Designing a nanobody against a mycobacterial nuclear transport factor 2 family protein

The target was a nuclear transport factor 2 family protein from an unclassified Mycobacterium, possibly just one domain of it: MSTSVAVSDGGDAQQSENLNLILAFFAALSDGRYDDAQALLRPQASWWVLHKRGYVDPAIWFSGLANLFPEGLQFKVVGTTVEGPRIALRAEASGKTVTGREFDNAYHFLFEIDAGRICAAWEYGDTLHADRILRG

The starting nanobody, numbered sequentially along the chain: QVQLVESGGGLVQAGGSLRLSCAASGSIGIILFMGWYRQAPGKQRDFLAVIAIGGNTNYADSVKGRFTISRDNAKNTAYLQMNSLKVEDTAVYYCAALIWRLGIDLYWGQGTQVTVSS

Folding the sequences together gives this model.
Amino acid sequence: MSTSVAVSDGGDAQQSENLNLILAFFAALSDGRYDDAQALLRPQASWWVLHKRGYVDPAIWFSGLANLFPEGLQFKVVGTTVEGPRIALRAEASGKTVTGREFDNAYHFLFEIDAGRICAAWEYGDTLHADRILRG
Amino acid sequence: QVQLVESGGGLVQAGGSLRLSCAASGSIGIILFMGWYRQAPGKQRDFLAVIAIGGNTNYADSVKGRFTISRDNAKNTAYLQMNSLKVEDTAVYYCAALIWRLGIDLYWGQGTQVTVSS
């Protein structure tokens, strides 16, 4: 292999830093530190959600999440796949809503990271399950 | 689906009062915030007031002391009491609600006209 492959070994370090960023993001959500989680996004990050088949404003989304799960939405990361600046992530979530209802769900996220910040996310969740929990 | 319906708009003399209501209906989940915005012709939509599910409120500086937001969680309704109205308060007033149902989404009403005459 060329010496450029040896020089590009910094790509493994960058992928590790990107993964640590995403794990810190979910740790912040799990702890109810929603401002800390939002701070890991760049200011114009895009956030796509399945239930809308479209984009949401992350600031509005985090504000709503903070009110819905004031003590945090606990995430268990069950698997990741890392390819360059992209991280595909399987997660299971649980928490108690502000009204005292037990919530759980399963998610798949694709993240794109640039310059140490989340620049894009695509969120897939079980919307029927979530709706049934909410309706009782 | 969720629908927000405003009522209570109309014509009022300067110095007068109006009470706006916004009722949410349909397959409502948890209403995290309810709030009020307004838009005068040719202007951007301006934030006025918001009330969280726990009762905490926040107001734009331009309406503090004159407007009061409240909510009745049992009726899924928010109210905006507007006192000491000025001609510059003339606008279409919009209700907004941040609701968790399938996910967290922002919903808007169709608006109600408020006209303040001198």

All structures and binding outcomes here were computed, not measured.

The L32I, L98F, W100V variant was predicted to bind about as strongly as the starting design, which remained the reference. It sat differently, though. Binder position 32, in CDR1, moved from the target's Gly64, Asn67 and Leu68 over to Leu134 and Arg135. In CDR3, position 98 left target Ile60 for Asn67 and Leu68, while Val100 kept Leu134 and traded Trp100's contacts with target Leu68 and Phe103 for Asp131.

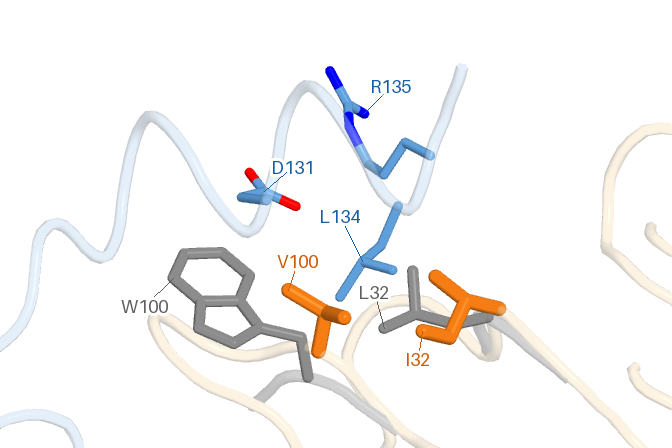
W100V and L32I near target Asp131, Leu134 and Arg135, with the old binder overlaid on the new pose, old side chains gray, new ones orange and target residues blue. Only one of the repeated predictions is pictured each time, with dashes for its possible hydrogen bonds; only those that persist from model to model count as bonds in the text.

L98S with W100M seemed to hurt predicted binding, and no reliable pose emerged. The binder's Leu98 had rested on target Ile60, and its Trp100 on target Leu68, Phe103 and Leu134. A small polar serine and a flexible methionine may have covered those greasy surfaces less well.

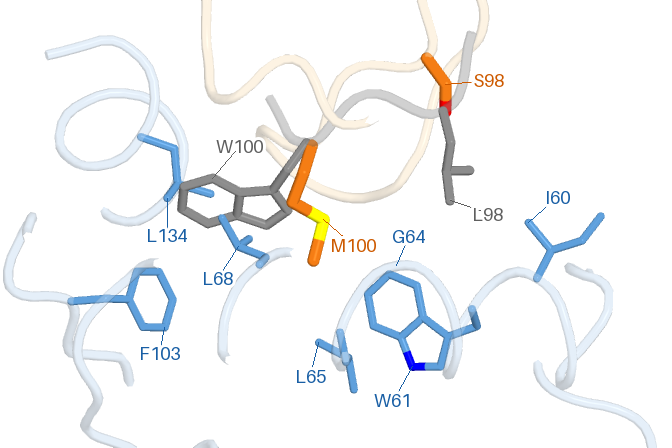
W100M and L98S with target Ile60, Leu68, Phe103 and Leu134.

With L102F and G103Q, computed affinity probably sank below the reference, and the placement became uncertain. Binder Leu102 had lain against target His51, Thr127 and Asp131, with the neighboring glycine just brushing His51. Both substitutions added bulk, perhaps more than this part of CDR3 could accommodate.

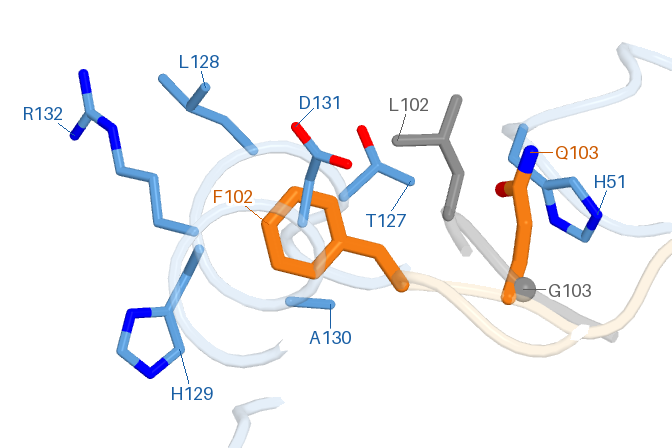
L102F and G103Q overlaid on the earlier pose, near target His51, Thr127 and Asp131.

The W100H, R101W variant appeared to bind about as well as the reference in the prediction, in a different pose. Binder Trp100's hydrophobic contacts disappeared, as did Arg101's salt bridge to target Asp131. His100 only grazed target His51, and Trp101 grazed Thr127 and Asp131. Arg101 had also been near the target's like-charged Arg135, so removing it may have brought some relief, but the contacts did not really explain the tie.

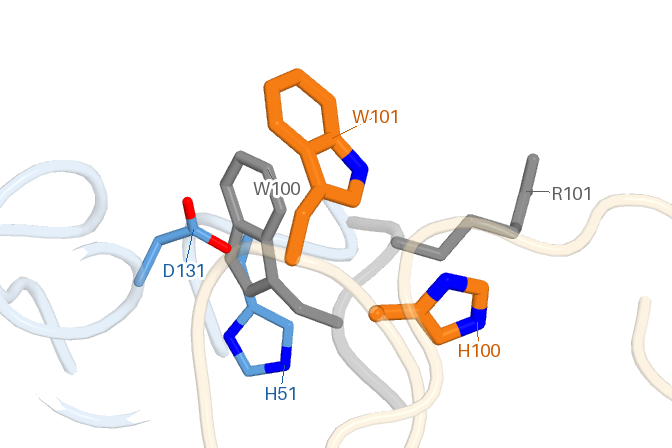
R101W and W100H near target His51 and Asp131, with the old binder overlaid on the new pose.

G29H together with G103Y looked harmful to modelled binding and left no trustworthy pose. These binder glycines had lightly touched target Leu134 and His51, respectively. Rings in their place could have crowded the target or restricted the loops, since glycine allows backbone angles that other residues resist.

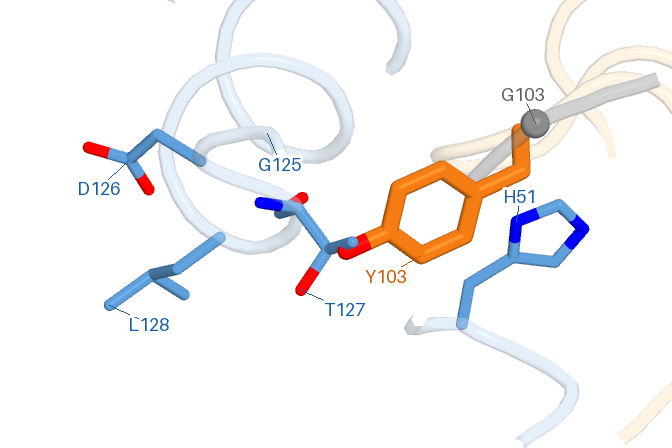
G103Y overlaid on the earlier pose, near target His51 and Thr127.

The R101T, G103A variant's predicted affinity probably fell below the reference, again without a dependable pose. Threonine could not replace binder Arg101's salt bridge to target Asp131, although the W100H, R101W variant had managed without it. That cast suspicion on binder position 103, where even a methyl group might have been unwelcome.

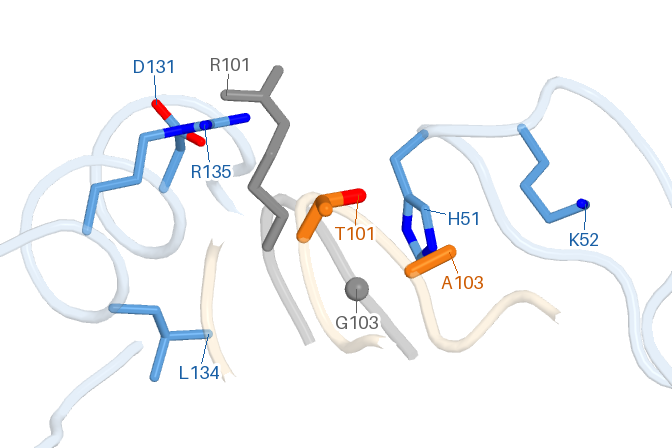
R101T and G103A with target His51, Asp131 and Arg135.

The L32F, I53K variant was expected to bind less strongly than the reference, and its docking was unresolved. Binder Leu32 had fitted against the target helix at Gly64, Asn67 and Leu68, and Ile53, in CDR2, against Val98 in a target loop. Either a wider ring on the helix or a charge beside the valine could have been responsible.

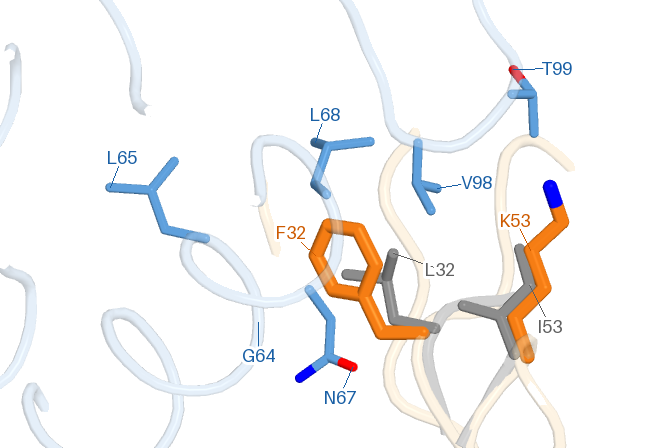
L32F and I53K overlaid on the earlier pose, near target Gly64, Asn67, Leu68 and Val98.

G29S, F33K and I104F together seemed to help predicted binding a great deal, and this variant became the reference. Binder Ile104 had contacted target Gly64 and Leu65, and Phe104 extended that to Trp61 and Leu68. A glycine leaves an open spot on a helix, which plausibly suited a flat ring. Binder Ser29 added a hydrogen bond to target Asp131 and packing on Leu134, while Lys33 hydrogen-bonded to target Ser63, where Phe33 had only packed. The binder's Leu98 also shifted from Ile60 to Ser63, and its Trp100 left the target's Leu68 and Phe103 for Ala130 and Asp131.

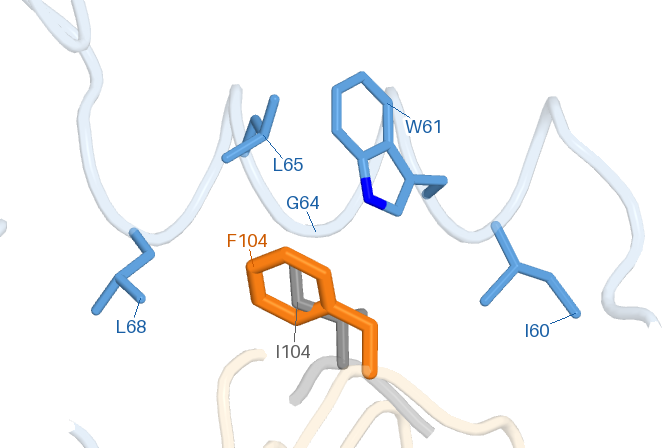
I104F with target Trp61, Gly64, Leu65 and Leu68.

With S29G and A52N, computed affinity probably stayed level, so the reference was kept. Binder position 29 lost its hydrogen bond to target Asp131 and its packing on Leu134, while Trp100 regained target Leu68. Binder position 52 hardly reached target Asn67 as either alanine or asparagine.

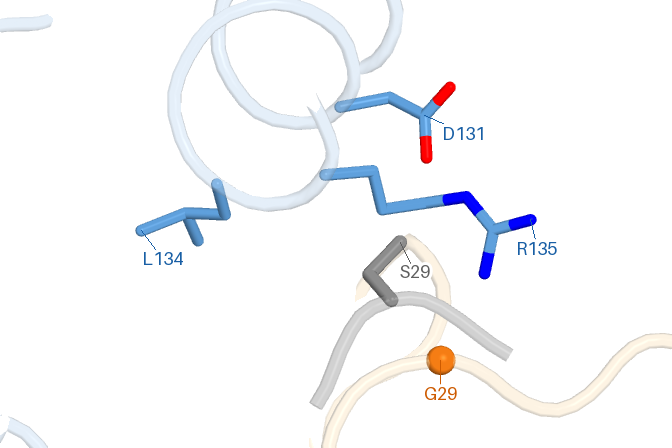
S29G with target Asp131, Leu134 and Arg135.

The S29G, L106I variant was also predicted to bind about as strongly as the reference and was not adopted. Binder Ile106 rested on target Ile60 as leucine had, and the changes around Gly29 and Trp100 recurred. These two ties suggested that the earlier gain owed more to F33K, I104F or both than to the serine.

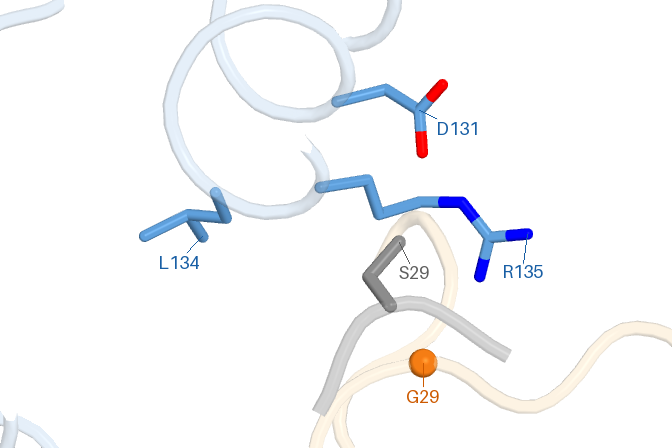
S29G beside target Asp131, Leu134 and Arg135.

L32E, F104Y and L106P seemed to damage predicted binding badly, leaving no credible pose. Each disturbed a hydrophobic contact. Glutamate brought charge to the binder position facing target Leu68, tyrosine added a hydroxyl to the ring lying among Trp61, Leu65 and Leu68, and proline constrained the backbone opposite Ile60. Their separate costs could not be told apart.

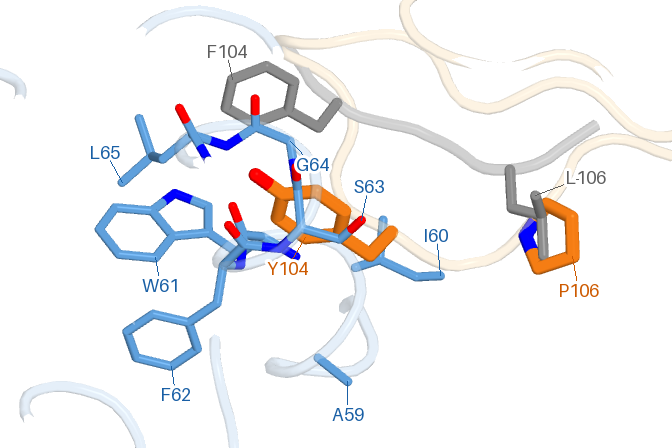
F104Y and L106P overlaid on the earlier pose, near target Ile60, Trp61, Gly64 and Leu65.

The L98I, F104N variant's modelled affinity probably dropped far below the reference, with no settled pose. Binder Leu98 had touched target Ser63, and isoleucine was a modest change of shape. Replacing Phe104 with a small polar amide seemed the likelier cause, as it suited the hydrophobic patch around target Leu65 and Leu68 poorly.

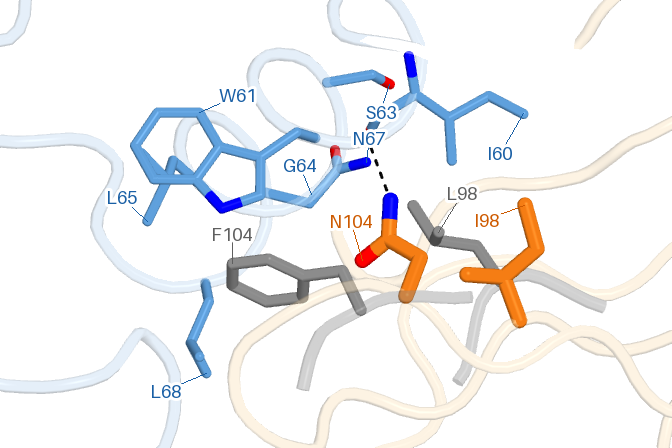
F104N and L98I with target Trp61, Ser63, Leu65 and Leu68.

The G54L, W100Y variant was predicted to bind more strongly and became the reference. Binder Gly54 had made no consistent contact, whereas Leu54 joined Ile53 on target Val98, a natural partner for aliphatic side chains. The smaller Tyr100 kept target Ala130 and Leu134 but released Asp131. Binder Phe104 gained a backbone hydrogen bond to target His51 and lost Trp61, and Lys33 lost its bond to Ser63, so neither of those lost contacts appeared essential.

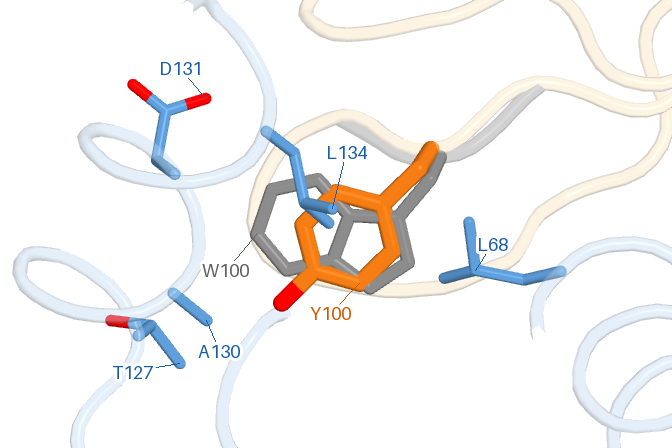
W100Y with target Ala130, Asp131 and Leu134.

S29K, L54W and L102K appeared to hurt computed binding severely, and the binder could not be placed reliably. Binder Ser29 and Leu102 had both contacted target Asp131. Lysines there might have paired with that acid, but they were long and brought positive charge toward a helix that also carried Arg135. Tryptophan may also have been too large for Leu54's place on target Val98.

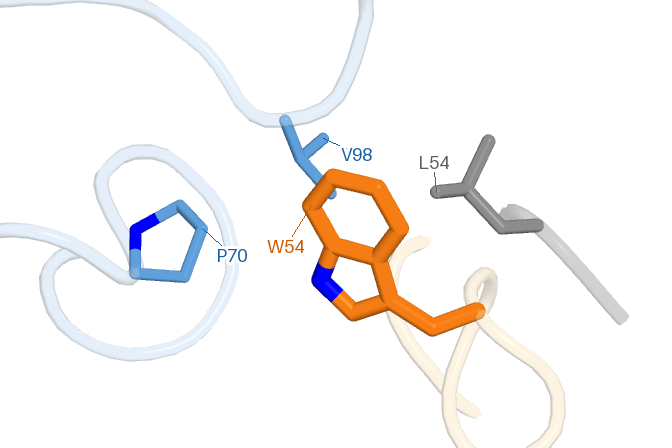
L54W with target Pro70 and Val98.

With R101S and L102G, predicted affinity probably rose above the reference, and both substitutions were carried forward. Binder Arg101 had by then lost its salt bridge and only skimmed target His51, so serine gave up little. Gly102 exchanged leucine's packing on target Thr127 and Asp131 for a backbone hydrogen bond to Asp131. Trimming these side chains may have let the loops settle closer, since binder Ser29, Ile30 and Leu98 gained contact with target Asp131, Leu134 and Gly64, respectively. Binder Asp105 did lose its hydrogen bond to His51.

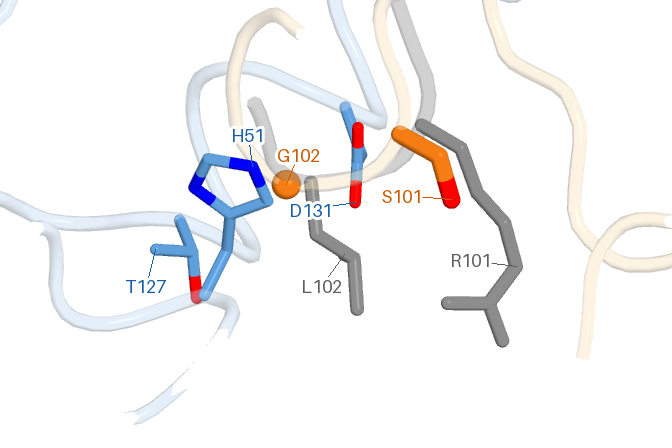
L102G and R101S with target His51, Thr127 and Asp131.

The G102A, F104V variant was expected to bind less strongly than the reference. Binder Ala102 kept the backbone bond to target Asp131, added one to His51, and packed against His51 and Thr127. Val104, however, held only target Gly64, losing Leu65, Leu68 and its own backbone bond to His51. Binder Leu32 and Leu98 also lost contacts on that helix. Removing the ring probably outweighed anything alanine added.

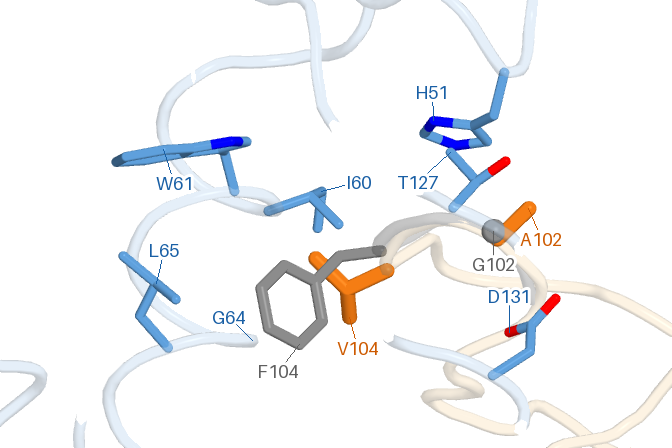
F104V and G102A with target His51, Gly64, Leu65, Thr127 and Asp131.

L54Y with L106M seemed to weaken predicted binding. Binder Tyr54 kept target Val98 and reached Thr99, while Met106 still lay on target Ile60. The contacts did not account for the decline, a reminder that touching more residues need not mean fitting better.

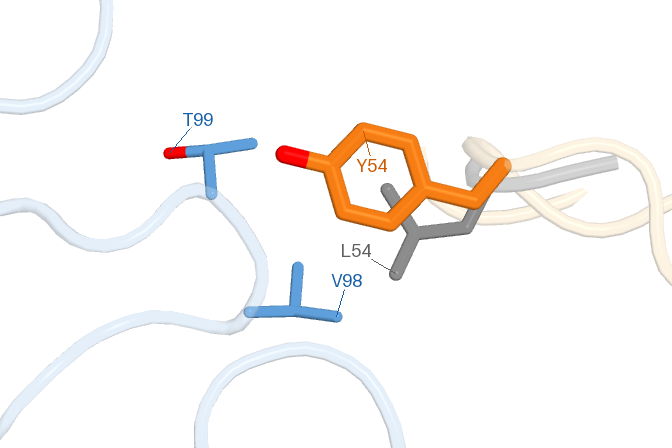
L54Y with target Val98 and Thr99.

The I30L, G103I, D105N variant's computed affinity probably sank far below the reference. Binder Leu30 only grazed target Leu68, where isoleucine had packed on both Leu68 and Leu134. Ile103 made new contacts with target Val49, His51 and Lys52, but neutral Asn105 lost aspartate's salt bridge to Lys52. Binder Ser29 also came off Asp131 and Leu134, and Tyr100 off Ala130, suggesting that the grip on that target helix had loosened.

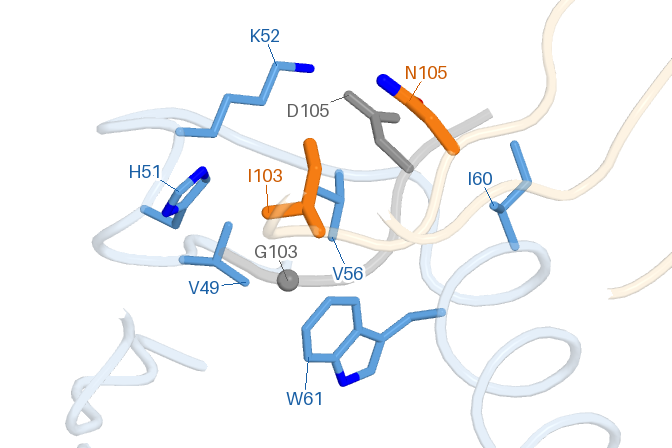
G103I and D105N with target Val49, His51, Lys52 and Ile60.

The best design overall was the R101S, L102G variant, which carried G29S, F33K, G54L, W100Y, R101S, L102G and I104F relative to the start. It was predicted to bind far better than the starting nanobody, with a confidently modelled interface: QVQLVESGGGLVQAGGSLRLSCAASGSISIILKMGWYRQAPGKQRDFLAVIAILGNTNYADSVKGRFTISRDNAKNTAYLQMNSLKVEDTAVYYCAALIYSGGFDLYWGQGTQVTVSS

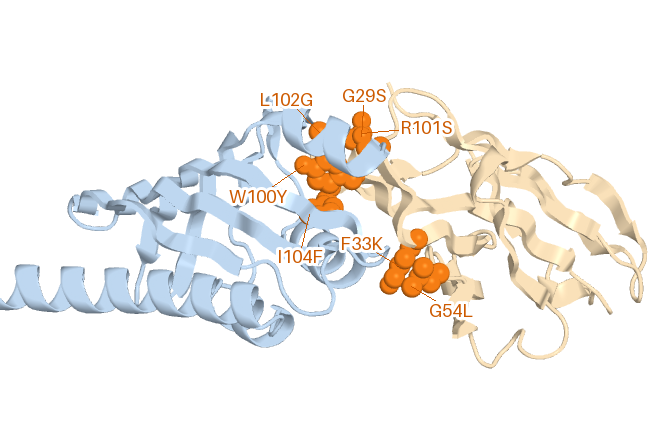
The final complex, with the target pale blue, the binder pale orange and side chains that differ from the start shown as orange spheres.

The predictions favored hydrophobic coverage of the target helix running from Ile60 to Leu68. The best-supported choice was phenylalanine at binder position 104, over target Gly64, Leu65 and Leu68, flanked by leucines at 32 and 98 and leucine or isoleucine at 106. Binder Lys33 lay against Asn67, though its own contribution was never isolated. Toward the target's Ala130 to Leu134 stretch, they favored binder Ile30, an aromatic Tyr100, and small residues at 29, 101 and 102, with Asp131 met by hydrogen bonds from Ser29 and the Gly102 backbone. At the edges, they favored aliphatic side chains at binder 53 and 54 against target Val98, and an acid at binder 105 against target Lys52.

The predictions disfavored variants with smaller or more polar replacements for binder Phe104, bulky residues at 29, aromatics at 54, phenylalanine or lysine at 102, or charges at 32 and 53. Every variant that replaced binder Gly103 also fared worse. Because substitutions always came in groups, these preferences are inferences from recurring patterns and contacts, and some rest on a single variant.